# Reading a minibinder's interface with an ABM domain

The target, an ABM domain-containing protein, offers a surface where helices and a loop border a patch of beta sheet rich in aromatic side chains. A helical minibinder of 77 residues covers it, mainly with its second helix.

Target sequence: MIAVIFEVVPYLGERHHYLDLAGKLRAELETIDGFISIERFESLSSRGKILSLSFWRDEAAVKEWRNREAHRAAQKAGRGTVFADYRLRIAHVVRDYGMNERDEAPADSLMVHDGPRTVKPSDD

Starting binder: QTPDELLRELNEVLRKVAVLIKRSKSERAKKEYERLASIHMINMQFGVDDEEGLEQVRRLIREARELYAELKREAAQ

Predicted starting complex, target first:
């Protein structure tokens, strides 16, 4: 699994163009074989900084998406922007687990959580 | 030469265009800037890692420089 980690600072007054384009592209992202998820976050400490975090099966899926959208953007008069600052990191995900996704959880964490569970009233 | 060096170069040229485009009366130049900036956004966000993509970025740099020269001539009257 590949993480695409994009930190960006749009120019003042151009933030909404970036977010609007990003929102319009979501439906097309869902059609890419190997797209898993994407979400955007605002920095709490660096005003105006946006984090775009996406997950992909492999780098080939990322390349397919980039090539399709770069070609589509070339065919359509879209509103783009340049960035005041940016940083891209593409990383291999070494381990993936969550509260409910336990297959890759650390073994000592599995032992702690494999004990008897409290039955929630709503389950009964 | 590296993908990052090319994308930084394109970003710098487009920053110069962005300053001049605000005062331009050319709707064609404004649409061309928007097209170039849209492609640049995608390449910046997802990266460029193959020769086809690098060649595209080189073309965009040439186009952005031509647009910048056009806008400079317009600003000089």
């Amino acid at each position: 699994m590949i993480a695409v980690i994009f930190e960006v600072v749009p120019y003042l007054g151009e933030r909404h163009h970036y977010l609007d384009l990003a929102g319009k592209l979501r439906a097309e992202l869902e059609t890419i074989d190997g797209f898993i998820s994407i979400e955007r976050f605002e920095s709490l400490s660096s005003r105006g900084k946006i984090l775009s975090l996406s997950f992909w099966r492999d780098e080939a899926a990322v390349k397919e998406w980039r090539n399709r959208e770069a070609h589509r953007a070339a065919q359509k008069a879209g509103r783009g922007t340049v960035f005041a600052d940016y940083r891209l990191r593409i990383a291999h995900v070494v381990r993936d687990y969550g509260m409910n996704e336990r297959d890759e959880a650390p073994a000592d964490s599995l032992m702690v959580h494999d004990g008897p569970r409290t039955v929630k009233p709503s389950d009964d | 030469q590296t993908p990052d060096e090319l994308l930084r170069e394109l970003n710098e040229v487009l920053r110069k265009v962005a300053v001049l485009i605000k005062r331009s009366k050319s709707e064609r130049a404004k649409k061309e800037y928007e097209r170039l900036a849209s492609i640049h956004m995608i390449n910046m966000q997802f990266g460029v890692d193959d020769e086809e993509g690098l060649e595209q970025v080189r073309r965009l740099i040439r186009e952005a420089r031509e647009l910048y020269a056009e806008l400079k001539r317009e600003a000089a009257q």

All structures here are computer models, and every binding effect is predicted from them rather than measured. Each variant makes replacements in the parent sequence, the best binder so far, which changes only when a variant beats it.

## Variant 1

Do F to I at position 46 and Q to R at position 56 favour binding or disfavour it? They strongly disfavour predicted binding. Binder F46 nestles against target W56, V62, W65 and R66, while binder Q56 only grazes target A70. The variant cannot be placed reliably, and the lost ring is the likelier cause.

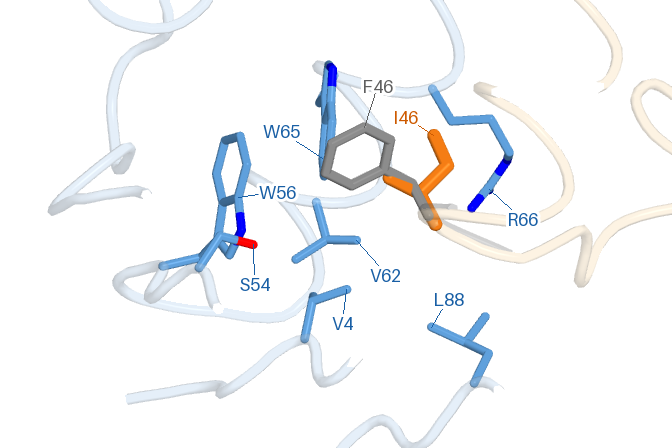
F to I at position 46 near target W56, V62 and W65, with the old side chain gray, the new orange and target residues blue. In every panel, a dashed line is a polar contact in that particular model; only those that persist from model to model count as bonds in the text.

## Variant 2

Would you expect L to F at position 14 and R to M at position 15 to loosen the binder's hold? Yes, the modelled hold loosens. Binder L14 rests on target V82, and binder R15 skims target Y11, V82 and F83. Phenylalanine may crowd this spot, but no dependable pose emerges to show it.

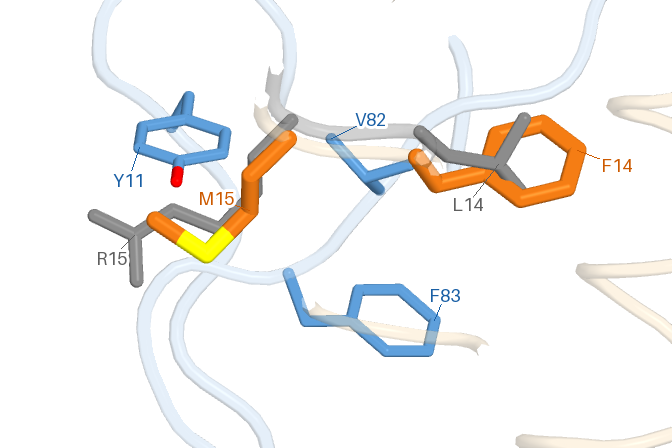
L to F at position 14 and R to M at position 15, overlaid on the parent's pose near target Y11, V82 and F83.

## Variant 3

With Q to I at position 45 and F to Y at position 46, does the binder become less sticky? Yes, far less in the prediction, and its placement is uncertain. Isoleucine cannot reproduce binder Q45's hydrogen bonds to target Y18 and S52, and tyrosine's hydroxyl may suit binder F46's greasy pocket poorly.

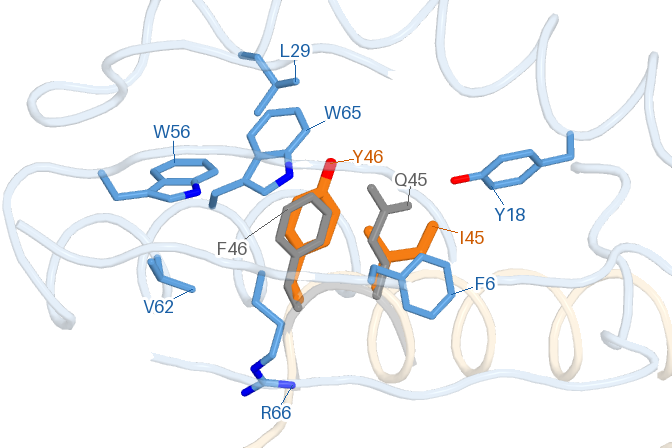
Q to I at position 45 and F to Y at position 46, near target F6, Y18, W56 and W65.

## Variant 4

Would I to Q at position 39 and I to E at position 42 make a stronger or weaker candidate? Weaker, the prediction suggests. Binder I39 lies against target A70, A73 and A74, and binder I42 against target R66 and E69. No clear pose forms, perhaps because polar side chains replace this hydrophobic packing.

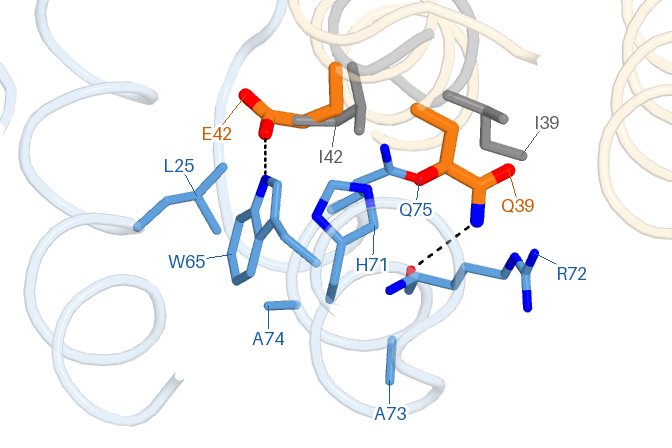
I to Q at position 39 and I to E at position 42, near target L25, W65, A73 and A74.

## Variant 5

What happens with N to Y at position 11 and G to T at position 47? Predicted binding gets much weaker. Binder N11 hydrogen-bonds to the backbone of target F83, and binder G47's backbone to target R66. Added bulk could disturb either bond, though the variant's pose is too uncertain to tell.

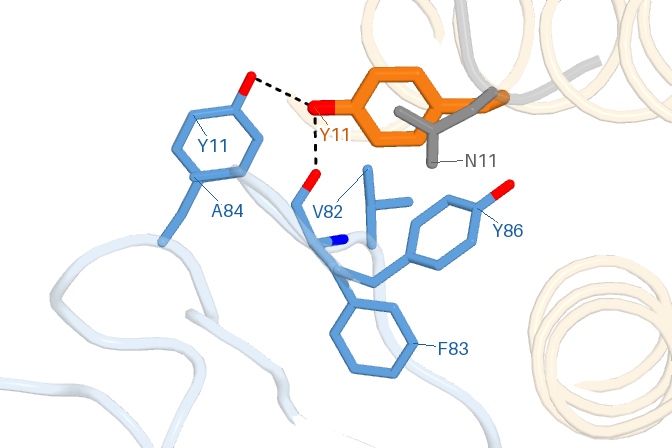
N to Y at binder position 11, near target V82, F83 and Y86.

## Variant 6

Do Q to E at position 45 and D to T at position 49 favour binding or disfavour it? They greatly favour predicted binding, and both enter the parent sequence. Binder E45 keeps the hydrogen bonds to target Y18 and S52, adding packing against Y18 and a salt bridge to target R40. Glutamate has nearly glutamine's shape, so it can supply a complementary charge in the same space. That probably drives the gain, since position 49 still only brushes target K63, although binder Q56 also gains a hydrogen bond to target R66.

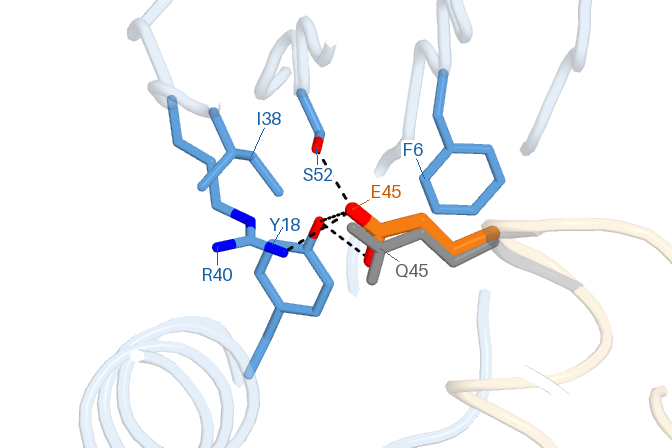
Q to E at position 45, near target F6, Y18, R40 and S52.

## Variant 7

Would you expect E to V at position 34 and E to Y at position 45 to loosen the hold? Yes, the computed hold loosens sharply. These glutamates form salt bridges with target R79 and R40, respectively. Neither replacement carries a charge, which may explain why no convincing pose remains.

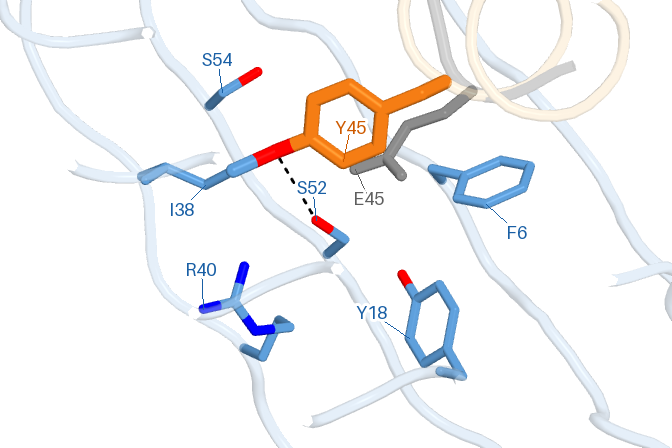
E to Y at position 45, near target Y18, R40 and S52.

## Variant 8

With R to H at position 15 and A to K at position 29, does the binder become less sticky? No, it is predicted to be stickier, and both replacements carry forward. Binder H15 retains contact with target Y11 and V82 and adds a hydrogen bond to Y11, plausibly outweighing losses such as those at target G80. Position 29 makes no lasting contact either way.

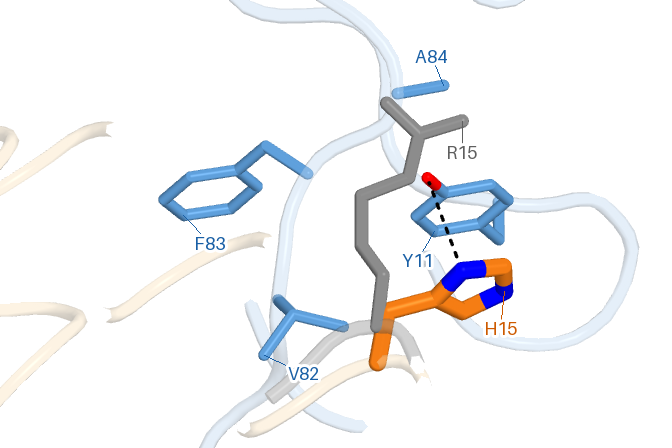
R to H at position 15, near target Y11 and V82.

## Variant 9

Would M to W at position 44 and T to E at position 49 make a stronger or weaker candidate? Much weaker, by prediction. Unlike methionine, binder W44 misses target F6, while binder E49 approaches the like charge of target E59. Both bulk and repulsion may contribute.

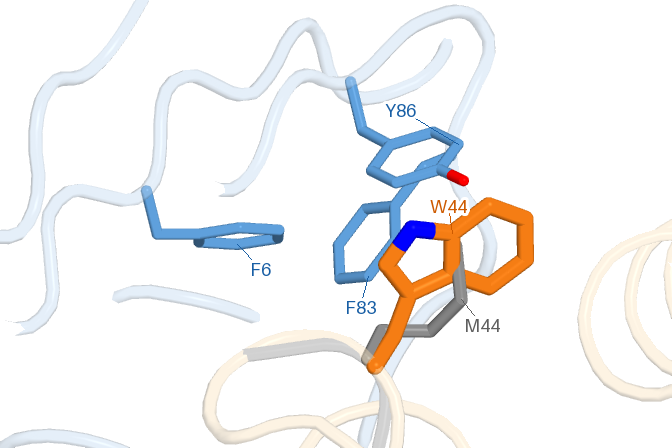
M to W at position 44, near target F6, F83 and Y86.

## Variant 10

What happens if we choose H to F at position 15 and I to N at position 42? Modelled binding falls steeply. Binder F15 loses the hydrogen bond to target Y11. Binder N42 trades packing against target L25, R66 and E69 for a hydrogen bond to target W65, probably a poor exchange.

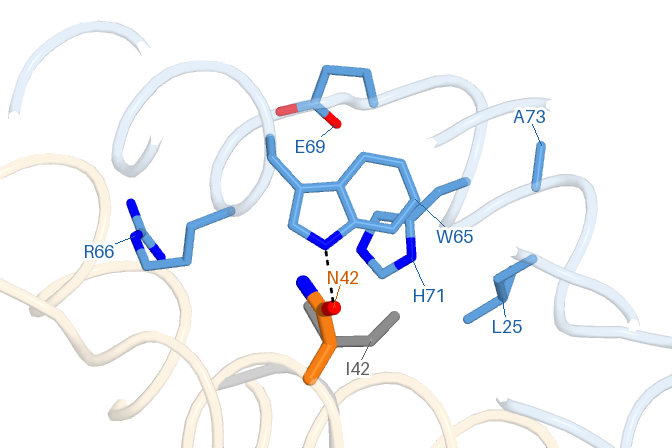
I to N at position 42, near target L25, W65, R66 and E69.

## Variant 11

Do A to L at position 37 and Q to I at position 56 favour binding or disfavour it? They disfavour it in the model. Binder L37 covers the target loop from R79 to V82, but binder L14 and H15 lose contact with V82. Binder positions 43 and 56 also lose hydrogen bonds to target R66, so the new packing apparently fails to compensate.

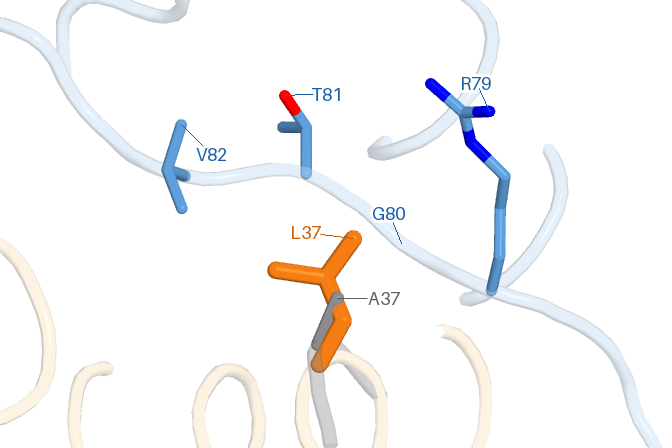
A to L at position 37, beside target R79 through V82.

## Variant 12

Would you expect R to W at position 8 and E to D at position 45 to loosen the hold? Yes, the predicted hold loosens. Binder W8 gains packing against target A84 and Y86. Binder D45 keeps its polar partners but stops packing against target Y18, suggesting that length matters alongside charge.

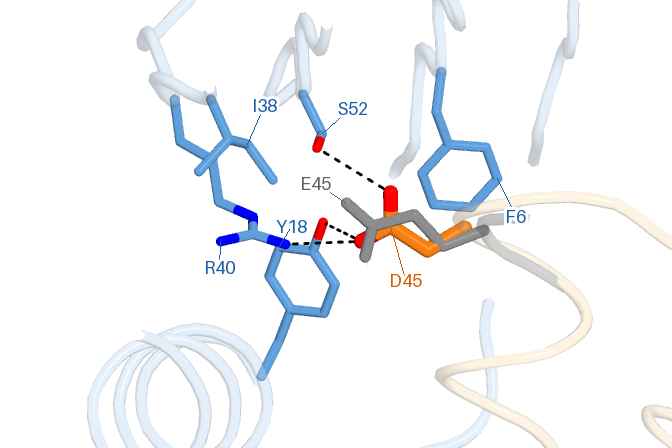
E to D at position 45, near target Y18, R40 and S52.

## Variant 13

With N to D at position 43 and E to K at position 45, does the binder become less sticky? Yes, far less, as computed. Position 43 loses its hydrogen bond to target R66. Binder K45 leaves target Y18, S52 and R40 for target E69, possibly repelled by the arginine.

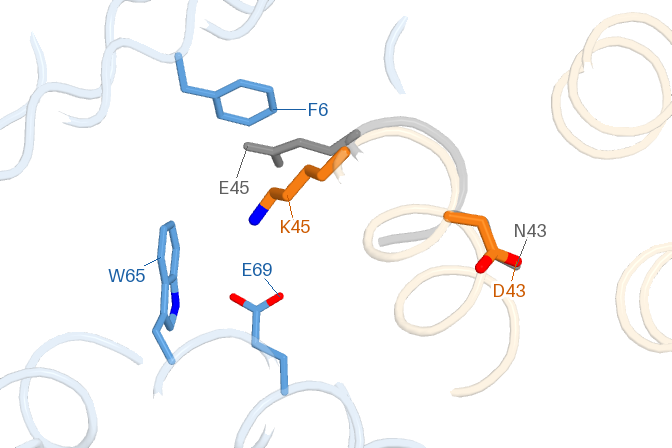
N to D at position 43 and E to K at position 45, with the old binder overlaid on the new pose near target F6, W65 and E69.

## Variant 14

Would V to K at position 48 and G to A at position 53 make a stronger or weaker candidate? The prediction says far weaker. Both original residues graze target R66. Binder K48 now presses against it, while binder I42, N43 and A53 lose touch with it. A neighbouring positive charge may unsettle that arginine.

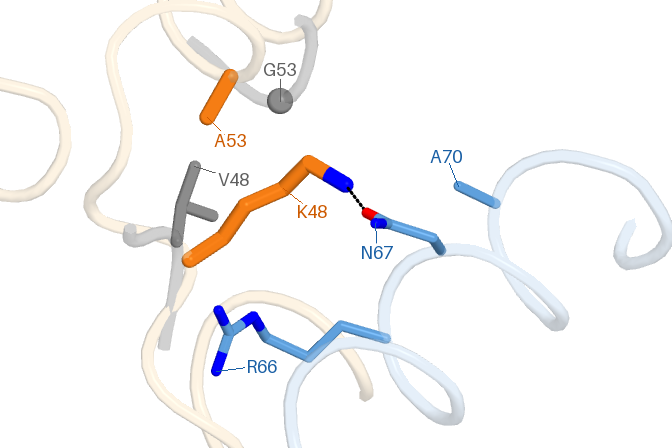
V to K at position 48 and G to A at position 53, near target R66, N67 and A70.

## Variant 15

What happens with E to D at position 34 and D to L at position 50? Expected binding weakens greatly. The positions still touch target R79 and K63, respectively, while binder I39, I42 and F46 lose some packing. The local contacts do not explain so large a drop.

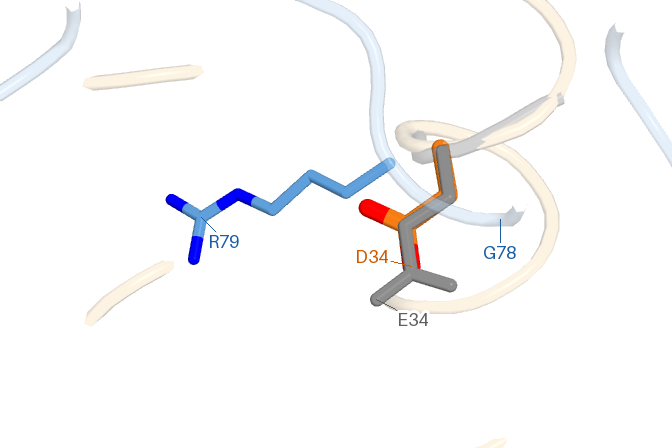
E to D at position 34, near target G78 and R79.

## Variant 16

Do D to T at position 50 and Q to F at position 56 favour binding or disfavour it? They disfavour computed binding. Binder T50 stays against target K63 without a complementary charge, and binder F56 exchanges a hydrogen bond to target R66 for packing against target H71. Either could be costly.

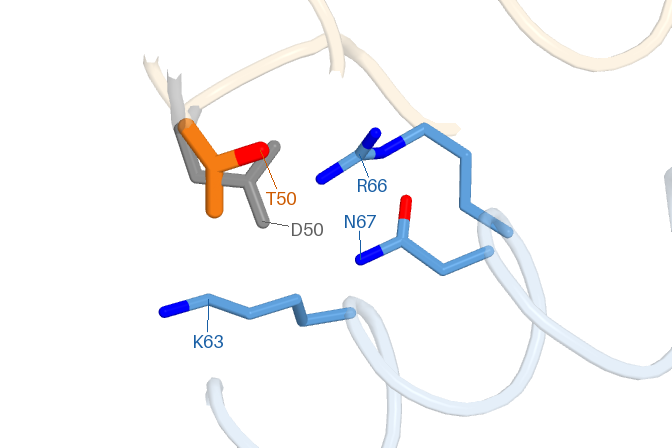
D to T at position 50, near target K63, R66 and N67.

## Variant 17

Would you expect A to M at position 18 and M to V at position 44 to loosen the hold? No, the predicted hold tightens, and both replacements are kept. Binder M18 reaches target Y11 and E14, where alanine has no steady contact. The smaller binder V44 still meets target F6, F83 and Y86, and binder D50 gains a salt bridge to target R66. The wider footprint may be what helps.

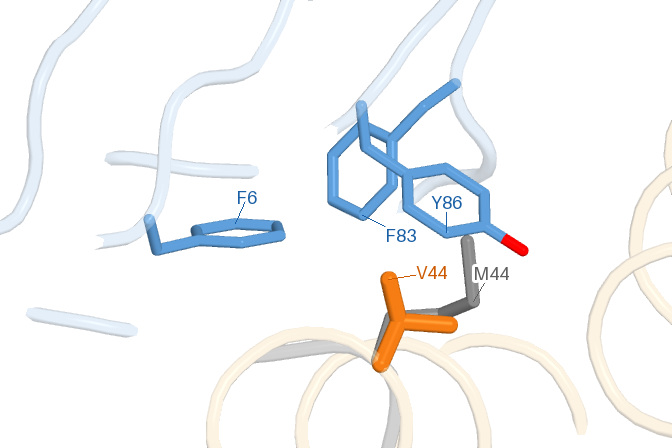
M to V at position 44, near target F6, F83 and Y86.

## Variant 18

With R to Y at position 35 and M to F at position 41, does the binder become less sticky? Yes, in the model. Binder Y35 nearly loses contact with target A74, while binder F41 gains target L25 but gives up target F83. A rigid ring may fit less well than flexible methionine.

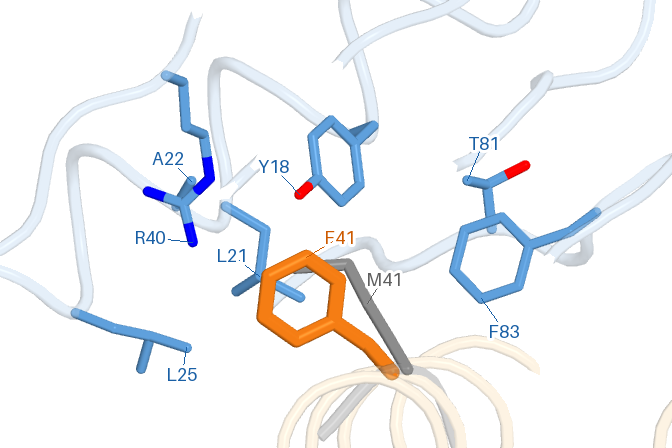
M to F at position 41, near target Y18, L21, L25 and F83.

## What this target wants

Variant 17 is the best design, with far better predicted binding than the start. It carries the new residues H15, M18, K29, V44, E45 and T49.

Final binder: QTPDELLRELNEVLHKVMVLIKRSKSERKKKEYERLASIHMINVEFGVTDEEGLEQVRRLIREARELYAELKREAAQ

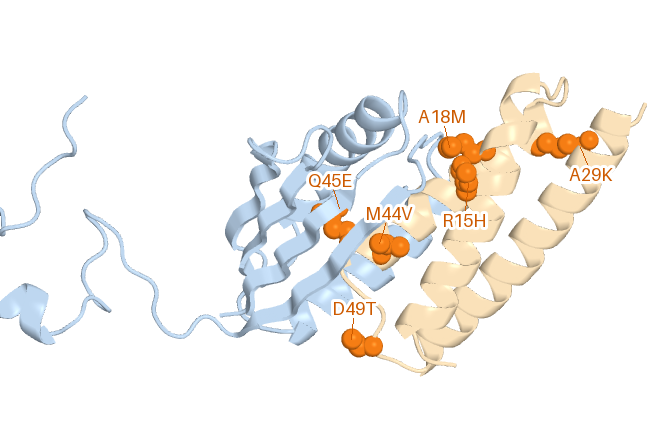
The final complex, with the target pale blue, the binder pale orange and replaced side chains as orange spheres.

Because replacements come in pairs, preferences at single positions are inferences. The predictions favour glutamate at binder position 45, meeting target R40, Y18 and S52. Around it they favour well-fitted hydrophobic binder residues: isoleucines at 39 and 42, methionine at 41, a modest side chain such as valine at 44, and phenylalanine at 46.

At the rim, they favour binder N11 and L14 along the loop bearing target V82 and F83, and a hydrogen-bonding histidine at binder position 15 with methionine at 18 beside target Y11. Acidic binder E34 complements target R79, as binder D50 does target K63 and R66.

They argue against shortening, neutralising or reversing the acid at binder position 45, putting polar residues at 39 and 42, introducing large rings at 14, 41 or 44, and placing like charges beside target E59 or R66.